A histidine on the surface of the phosphocarrier protein HPr carries the phosphate that this protein relays in bacterial sugar uptake. HPr is our target, and the binder is an antibody Fv with a heavy chain (HC) and a light chain (LC), each numbered sequentially. All the structures and binding effects here are computed, and none has been measured.

The target is: MATRNLVINDPVGIHARPAAMFAQAVTASGQTVTIAKEGGNAVPAGSILSIMGLGIKQGDTVVINVEGDNAEAVADNLANILVNAE

The starting design is: VH: QVQLVESGAEVKKPGSSVKVSCKASGGSFSNSVFSWVRQAPGRGLEWMGRFIPNSDDTNYAQNFPGRVTITADKSTSTVYMELRSLTSDDTAVYYCARFDPYEEKAVWGQGTMVTVSS VL: AIRMTQSPSTLSASVGDRVTITCRASQTVYGLLAWYQQKPGKAPKLLIYDAYKLQSGVPSRFSGSGSGTEFTLTISSLQPDDFATYYCQQYDDDLRWTFGQGTRLEIK

Predicted structure:
């Protein structure tokens, strides 16, 4: 299991297009991935609507958890998707 | 399991307001995304707005300038849509819709018929 | 707002036919597209979300495809229960949904 904590700096938080890229990468990885707002309940990360339902705003910390054989590499890629979307 | 139950049908006069309720049960209210959609008789689906409980974020369709307010009571898991300054063009069935992330399921309420007539 | 245009507006087909319905967006929609089925007097029923993912409980004869600005819903072998109106819907624009105008599927 790999975990990444990431502060969201985008002024609008996580909007639909970064969420779509993230969810598509989760699906392509074949791994079990969840995402949460820090201190909140995790949701399946393969769904754009699930990610948007978290209501992430600028300054929030998100927690990405990946389970599977390639968890560390997948976690790095997913974190980079959110960073690069800012 | 995951269900949405809307308030009953309403008959309104032009110029008045209507407030439709949508009671959610099952799943996670806070992690859901809620939308309101209406459908005039014989017409297509028209999005009115959406609400995200985790951020209290609302967004409204541009076709209802200043006329729509979406609110919620999180303690009763209920979302409300108020439409003001009604005209006969607002006669429609009003649906609430919910996406539950854990079951990855879209659920729609049964619809609330609002009739606006003199 | 992102405009969604469906074609055809009405489609007549026989049981067993393969049918396709096309939805075009006024700008790129990054796979944030859904398909709904609606029967008279009933709420819409989600068939496909995220362009190609089948909602649980939906028969496998339904499929979605496409990217960018053009998307299709396919029914591989039409059944009597498939008589309905079909809508596409985008949710790319910050969950500001827009629907296509609908396609009425009539069974000959």
């Amino acid at each position: 299991m790999a975990t990444r904590n990431l502060v969201i700096n985008d002024p609008v938080g996580i909007h639909a297009r970064p969420a779509a890229m993230f969810a598509q990468a989760v699906t392509a990885s074949g791994q079990t991935v969840t995402i949460a707002k820090e201190g909140g309940n995790a949701v399946p990360a393969g769904s754009i609507l699930s990610i948007m339902g978290l209501g992430i705003k600028q300054g929030d910390t998100v927690v990405i958890n990946v389970e599977g054989d390639n968890a560390e590499a997948v976690a790095d890629n997913l974190a980079n998707i959110l960073v690069n979307a800012e | 399991q995951v269900q949405l139950v809307e308030s009953g049908a309403e008959v309104k006069k032009p110029g008045s307001s209507v407030k439709v309720s949508c009671k959610a049960s099952g799943g996670s209210f806070s992690n859901s995304v809620f939308s309101w959609v209406r459908q005039a008789p014989g017409r297509g689906l028209e999005w009115m707005g959406r609400f995200i409980p985790n951020s209290d974020d609302t967004n409204y369709a541009q076709n209802f300038p200043g006329r729509v307010t979406i609110t919620a009571d999180k303690s009763t898991s209920t979302v409300y849509m108020e439409l003001r300054s009604l005209t006969s063009d607002d006669t429609a069935v009003y649906y609430c819709a919910r996406f539950d992330p854990y079951e990855e399921k879209a659920v729609w309420g049964q619809g609330t018929m609002v009739t606006v007539s003199s | 707002a992102i405009r969604m245009t469906q074609s055809p507006s009405t489609l007549s087909a026989s049981v067993g036919d393969r049918v396709t319905i096309t939805c075009r967006a006024s700008q790129t929609v990054y796979g944030l597209l859904a398909w709904y089925q609606q029967k008279p007097g009933k709420a819409p029923k989600l068939l496909i979300y995220d362009a190609y993912k089948l909602q649980s409980g939906v028969p496998s004869r339904f499929s979605g495809s496409g990217s960018g600005t053009e998307f299709t819903l396919t029914i591989s072998s039409l059944q009597p229960d498939d008589f309905a109106t079909y809508y596409c819907q985008q949710y790319d624009d910050d969950l500001r949904w827009t629907f296509g105008q609908g396609t009425r599927l009539e069974i000959k």

At the outset, LC L32, LC Y91, LC L95 and HC F99 cover the target's helical residues I48, L49 and M52, while HC loops reach toward its A42, V43 and G55.

Does HC S55R reduce the binder's predicted hold on the target? No, the hold is about the same. In CDR-H2, arginine rests against the target's G55 just as serine did, so its length finds no new partner. Elsewhere, LC D50 gains a hydrogen bond to the target's S47 and HC Y102 loses one to the backbone of A42. The starting sequence remains the working design.

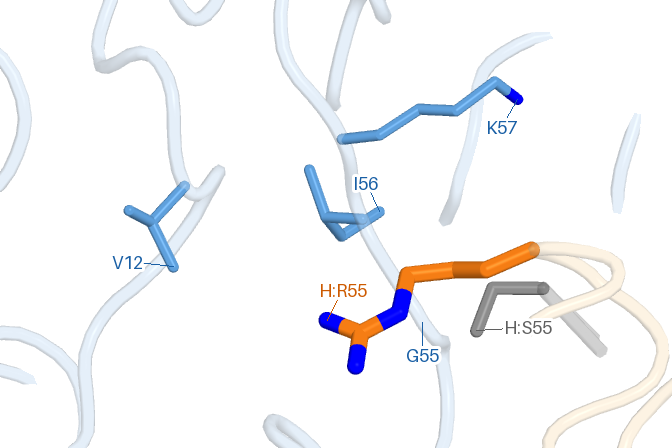
HC S55R near the target's G55, I56 and K57, with the old side chain gray, the new one orange and target residues blue. Each close-up shows one of several predicted models, with close polar atoms joined by dashes; the text goes by what most predictions agree on, which may be fewer bonds.

Would HC P53S + HC S55R + LC Y91F be a stronger or a weaker candidate for binding? Much stronger, the prediction says. HC R55 now hydrogen bonds to the backbone of the target's G55 and I56, while HC 53 has no steady contact before or after. LC F91, in CDR-L3, sheds a hydroxyl but stays against the target's L49, and LC L32 extends its contacts to L49 and M52. Since S55R alone made little difference, the gain probably needs at least one of the other changes. All three enter the working design.

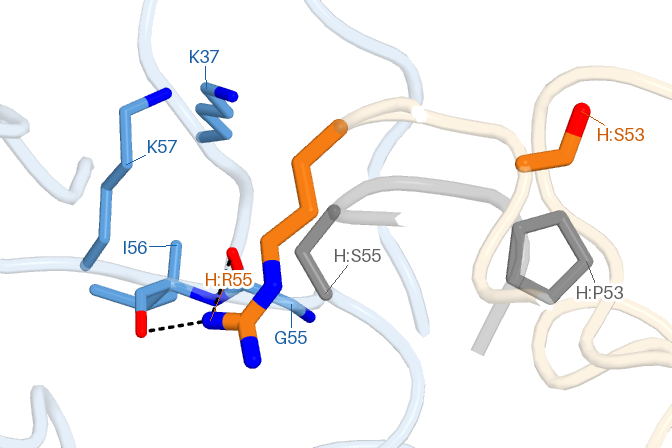
HC S55R and HC P53S, with the target's K37, G55, I56 and K57.

Is it true that HC R55N + HC Y102F + LC Y30F would leave predicted binding unaffected? Yes, essentially. Asparagine keeps the backbone bond to the target's G55 but not I56, and HC D57 gains a salt bridge with the target's K57. The phenylalanines lie where the tyrosines did, HC 102 against the target's A42 and LC 30 against A16 and R17, so neither hydroxyl seems essential. Nothing is carried forward.

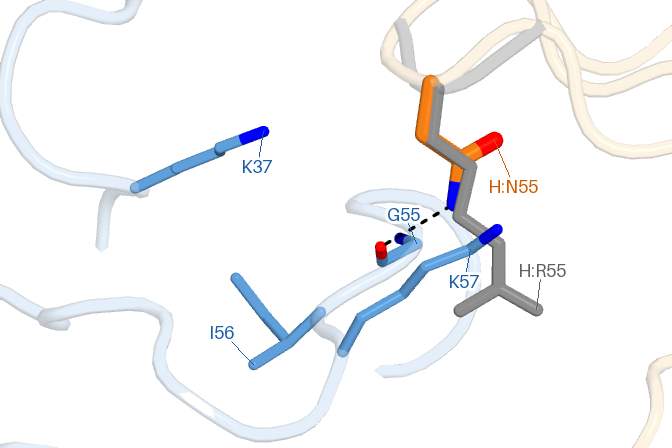
HC R55N beside the target's K37, G55, I56 and K57.

Does HC S28I + LC D93S + LC L95F loosen the modelled grip? Yes, greatly, and the mutant is dropped. HC 28 has no steady contact in either form. In CDR-L3, serine loses the aspartate's hydrogen bond to the target's H15, while F95 spreads from M52 onto L49 and G53. The ring may be too bulky here despite touching more, though no single change can be blamed.

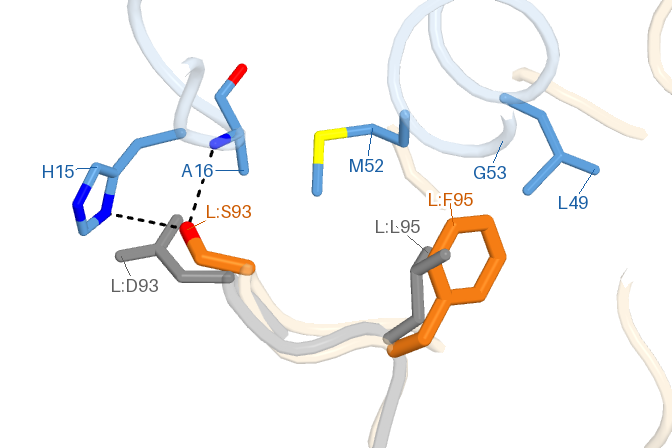
LC D93S and LC L95F, with the target's H15, A16, L49, M52 and G53.

Would HC N31D + LC Y49L + LC F91S make a stronger or a weaker binder? Far weaker, by prediction, so the working design stands. HC D31 gains a hydrogen bond to the target's N41, and the framework leucine at LC 49 makes fuller contact with the target's L49. But the small, polar LC S91 hardly reaches that leucine, and LC D50 and LC K53 both let go of the target's S47. Losing the ring over a hydrophobic residue plausibly outweighs the gains.

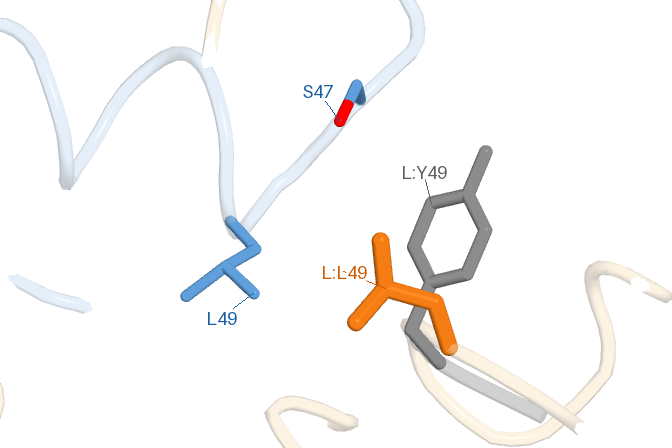
LC Y49L beside the target's S47 and L49.

Would HC E104N leave computed binding as it is? No, binding would drop, and the glutamate stays. This CDR-H3 residue lies against the target's P44, whereas asparagine hydrogen bonds to S47 and S50 instead, and LC K53 loses touch with S47. The new bonds apparently do not repay the loss of glutamate's reach or charge.

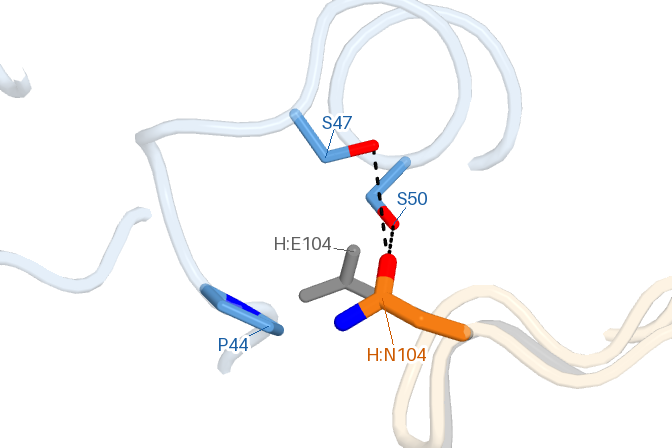
HC E104N among the target's P44, S47 and S50.

Does HC N54V + LC G31L + LC L32S weaken the predicted hold? Yes, severely, and none of the three is kept. Valine cannot make the side-chain hydrogen bond that HC N54 gives to the backbone of the target's L54. In CDR-L1, L31 reaches the target's Q24, but serine only grazes A16 and I48, where LC L32 covered both along with L49 and M52. Either loss could be costly.

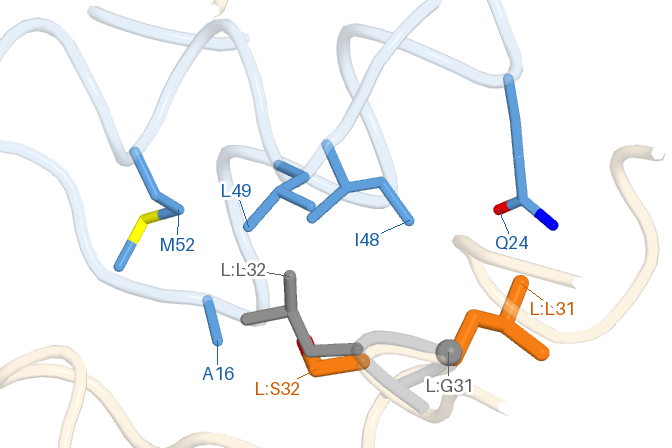
LC L32S and LC G31L, with the target's A16, Q24, I48, L49 and M52.

Is LC L32H a stronger or a weaker candidate? Far weaker, the modelling suggests, and leucine stays. No reliable bound arrangement emerges, so the histidine's contacts are unknown. Leucine sits amid nonpolar target side chains, which probably suit a polar ring poorly. That reading also fits the preceding serine mutant.

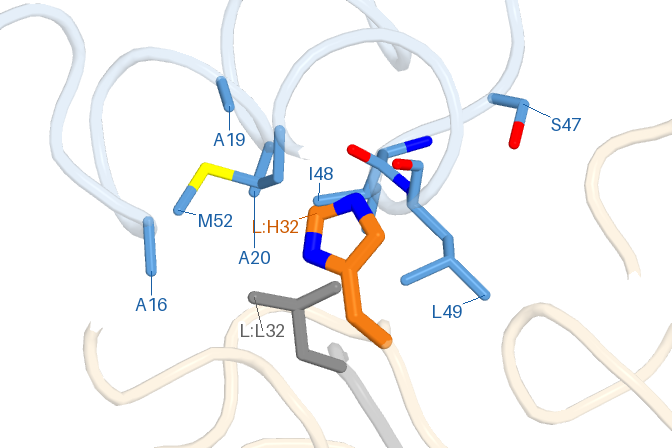
LC L32H laid onto the earlier design's pose, with the target's A16, I48, L49 and M52.

Is it true that HC S28T + HC N54V + LC D50L would leave predicted binding unchanged? No, it would fall steeply, again without a trustworthy pose, so the mutant is set aside. HC S28 had no steady contact. LC D50, in CDR-L2, hydrogen bonded to the target's S47 and the backbone of I48 and L49, where a helix begins and exposed amides welcome a carboxylate. Leucine cannot do that, but N54V removes a hydrogen bond too and may share the blame.

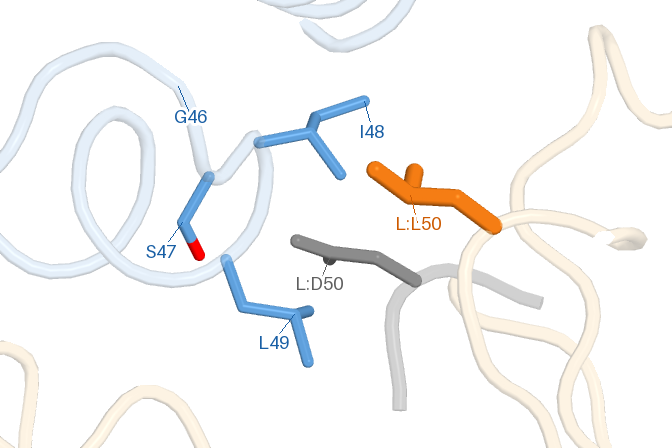
LC D50L beside the target's G46, S47, I48 and L49.

Does HC Y102E reduce the computed hold? No, the hold becomes firmer. Tyrosine leaned on the target's A42, whereas glutamate lies against N41 and hydrogen bonds to it, and HC E104 adds contact with the target's S47. This loop seems better served by a polar partner than by a ring. E102 joins the working design.

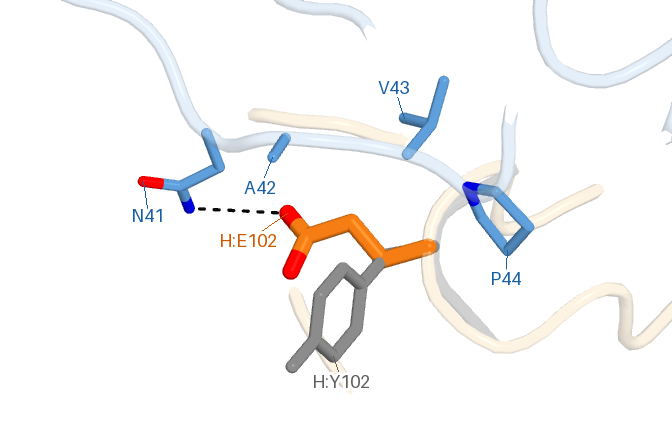
HC Y102E near the target's N41, A42, V43 and P44.

Would HC R55D + HC E103L + HC K105S be predicted to bind more strongly or more weakly? Neither; it seems equivalent and is not adopted. In the working design, HC R55 now forms a salt bridge with the target's D60 but sits near the like charges of K37 and K57. Aspartate pairs with K57 instead, so this mixed patch appears to accept either charge. HC 103 and 105 make no steady contact before or after.

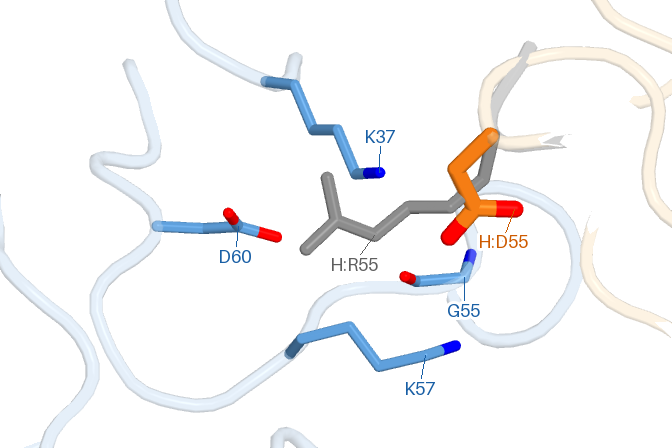
HC R55D among the target's K37, G55, K57 and D60.

Would HC A106M leave modelled binding untouched? No, binding would rise, and the working design takes the methionine. Neither side chain at this CDR-H3 position steadily touches the target. HC R55 is no longer close to the like charge of the target's K57, and LC D93 loses its hydrogen bond to H15, but the contacts do not really explain the gain.

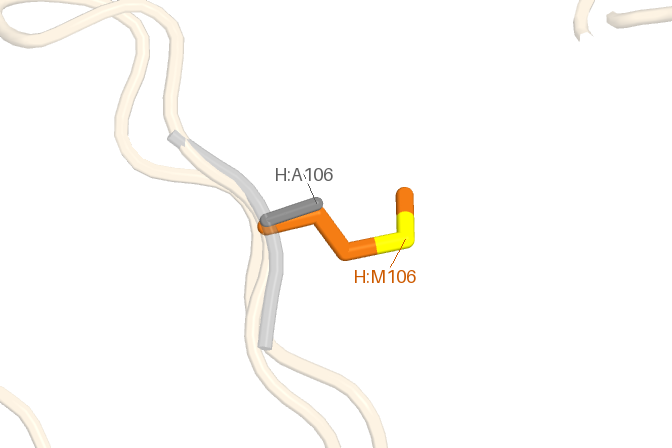
HC A106M, with no target residue close enough to be drawn.

Does HC R55I + LC G31L + LC D93T lessen the predicted grip? Yes, it does, so the working design is unchanged. Isoleucine still touches the target's G55 but gives up the backbone bond there and the salt bridge with D60. LC L31 meets the target's Q24 and I48, and LC T93 trades H15 for M52. HC D57 also loses its salt bridge with the target's K57, and LC D50 its bond to S47, so nonpolar contact may be displacing more useful polar pairings.

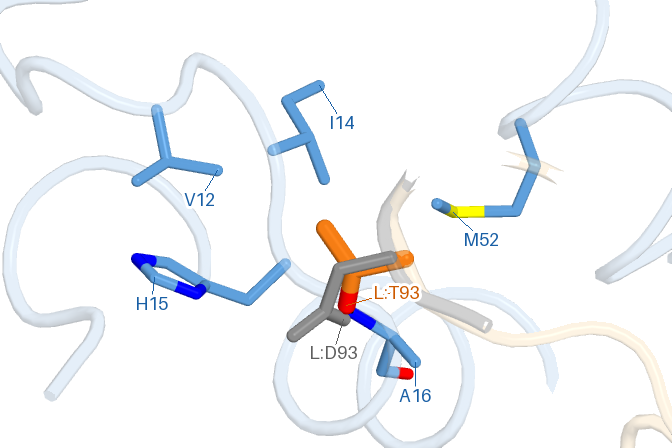
LC D93T, with the target's V12, I14, H15, A16 and M52.

Is LC D93S alone a stronger or a weaker candidate? Neither, as far as the prediction can tell, and aspartate stays. Serine loses contact with the target's H15 but keeps the hydrogen bond to the backbone of A16. This suggests that the earlier mutant containing D93S suffered more from LC L95F or HC S28I, although the background has since changed.

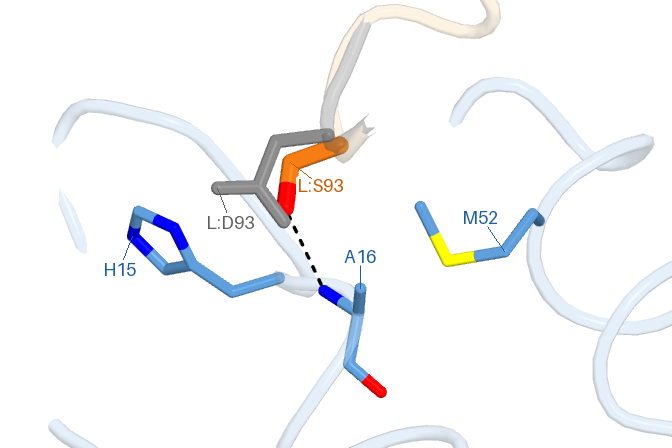
LC D93S beside the target's H15, A16 and M52.

Is it true that HC R55Y would leave predicted binding unaffected? Yes, essentially, so arginine remains. Tyrosine lies across the target's K37, G55, K57 and D60, with hydrogen bonds to K37 and D60 replacing the salt bridge and the backbone bond. One set of polar contacts seems about as good as another here.

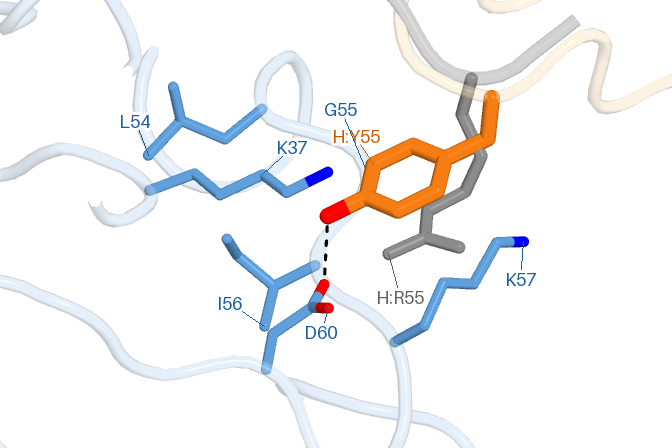
HC R55Y among the target's K37, G55, K57 and D60.

The best design overall carries HC P53S + HC S55R + HC Y102E + HC A106M + LC Y91F. It is predicted to bind far better than the start, through a confidently modelled interface.

Its sequence is: VH: QVQLVESGAEVKKPGSSVKVSCKASGGSFSNSVFSWVRQAPGRGLEWMGRFISNRDDTNYAQNFPGRVTITADKSTSTVYMELRSLTSDDTAVYYCARFDPEEEKMVWGQGTMVTVSS VL: AIRMTQSPSTLSASVGDRVTITCRASQTVYGLLAWYQQKPGKAPKLLIYDAYKLQSGVPSRFSGSGSGTEFTLTISSLQPDDFATYYCQQFDDDLRWTFGQGTRLEIK

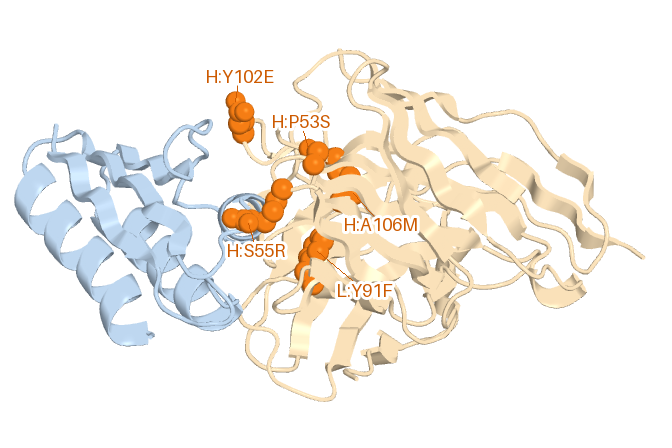
The whole final complex, with the target pale blue, the binder pale orange and side chains that differ from the start as orange spheres.

The predictions favor nonpolar cover for the target's A16, I48, L49 and M52, most clearly from leucine at LC 32, supported by LC F91, LC L95 and HC F99. Around that patch they favor polar partners: LC D50 for the target's S47 and nearby backbone, HC N54 for the backbone of L54, HC E102 for N41 and HC E104 beside P44. Methionine at HC 106 helps without steady contact, while HC 55 accepts varied polar side chains and LC 93 tolerates serine.

They argue against polar residues at LC 32 and asparagine at HC 104. Less certainly, because these changes came in groups, they discourage serine at LC 91, a ring at LC 95, leucine at LC 31, and nonpolar replacements for LC D50 or HC N54.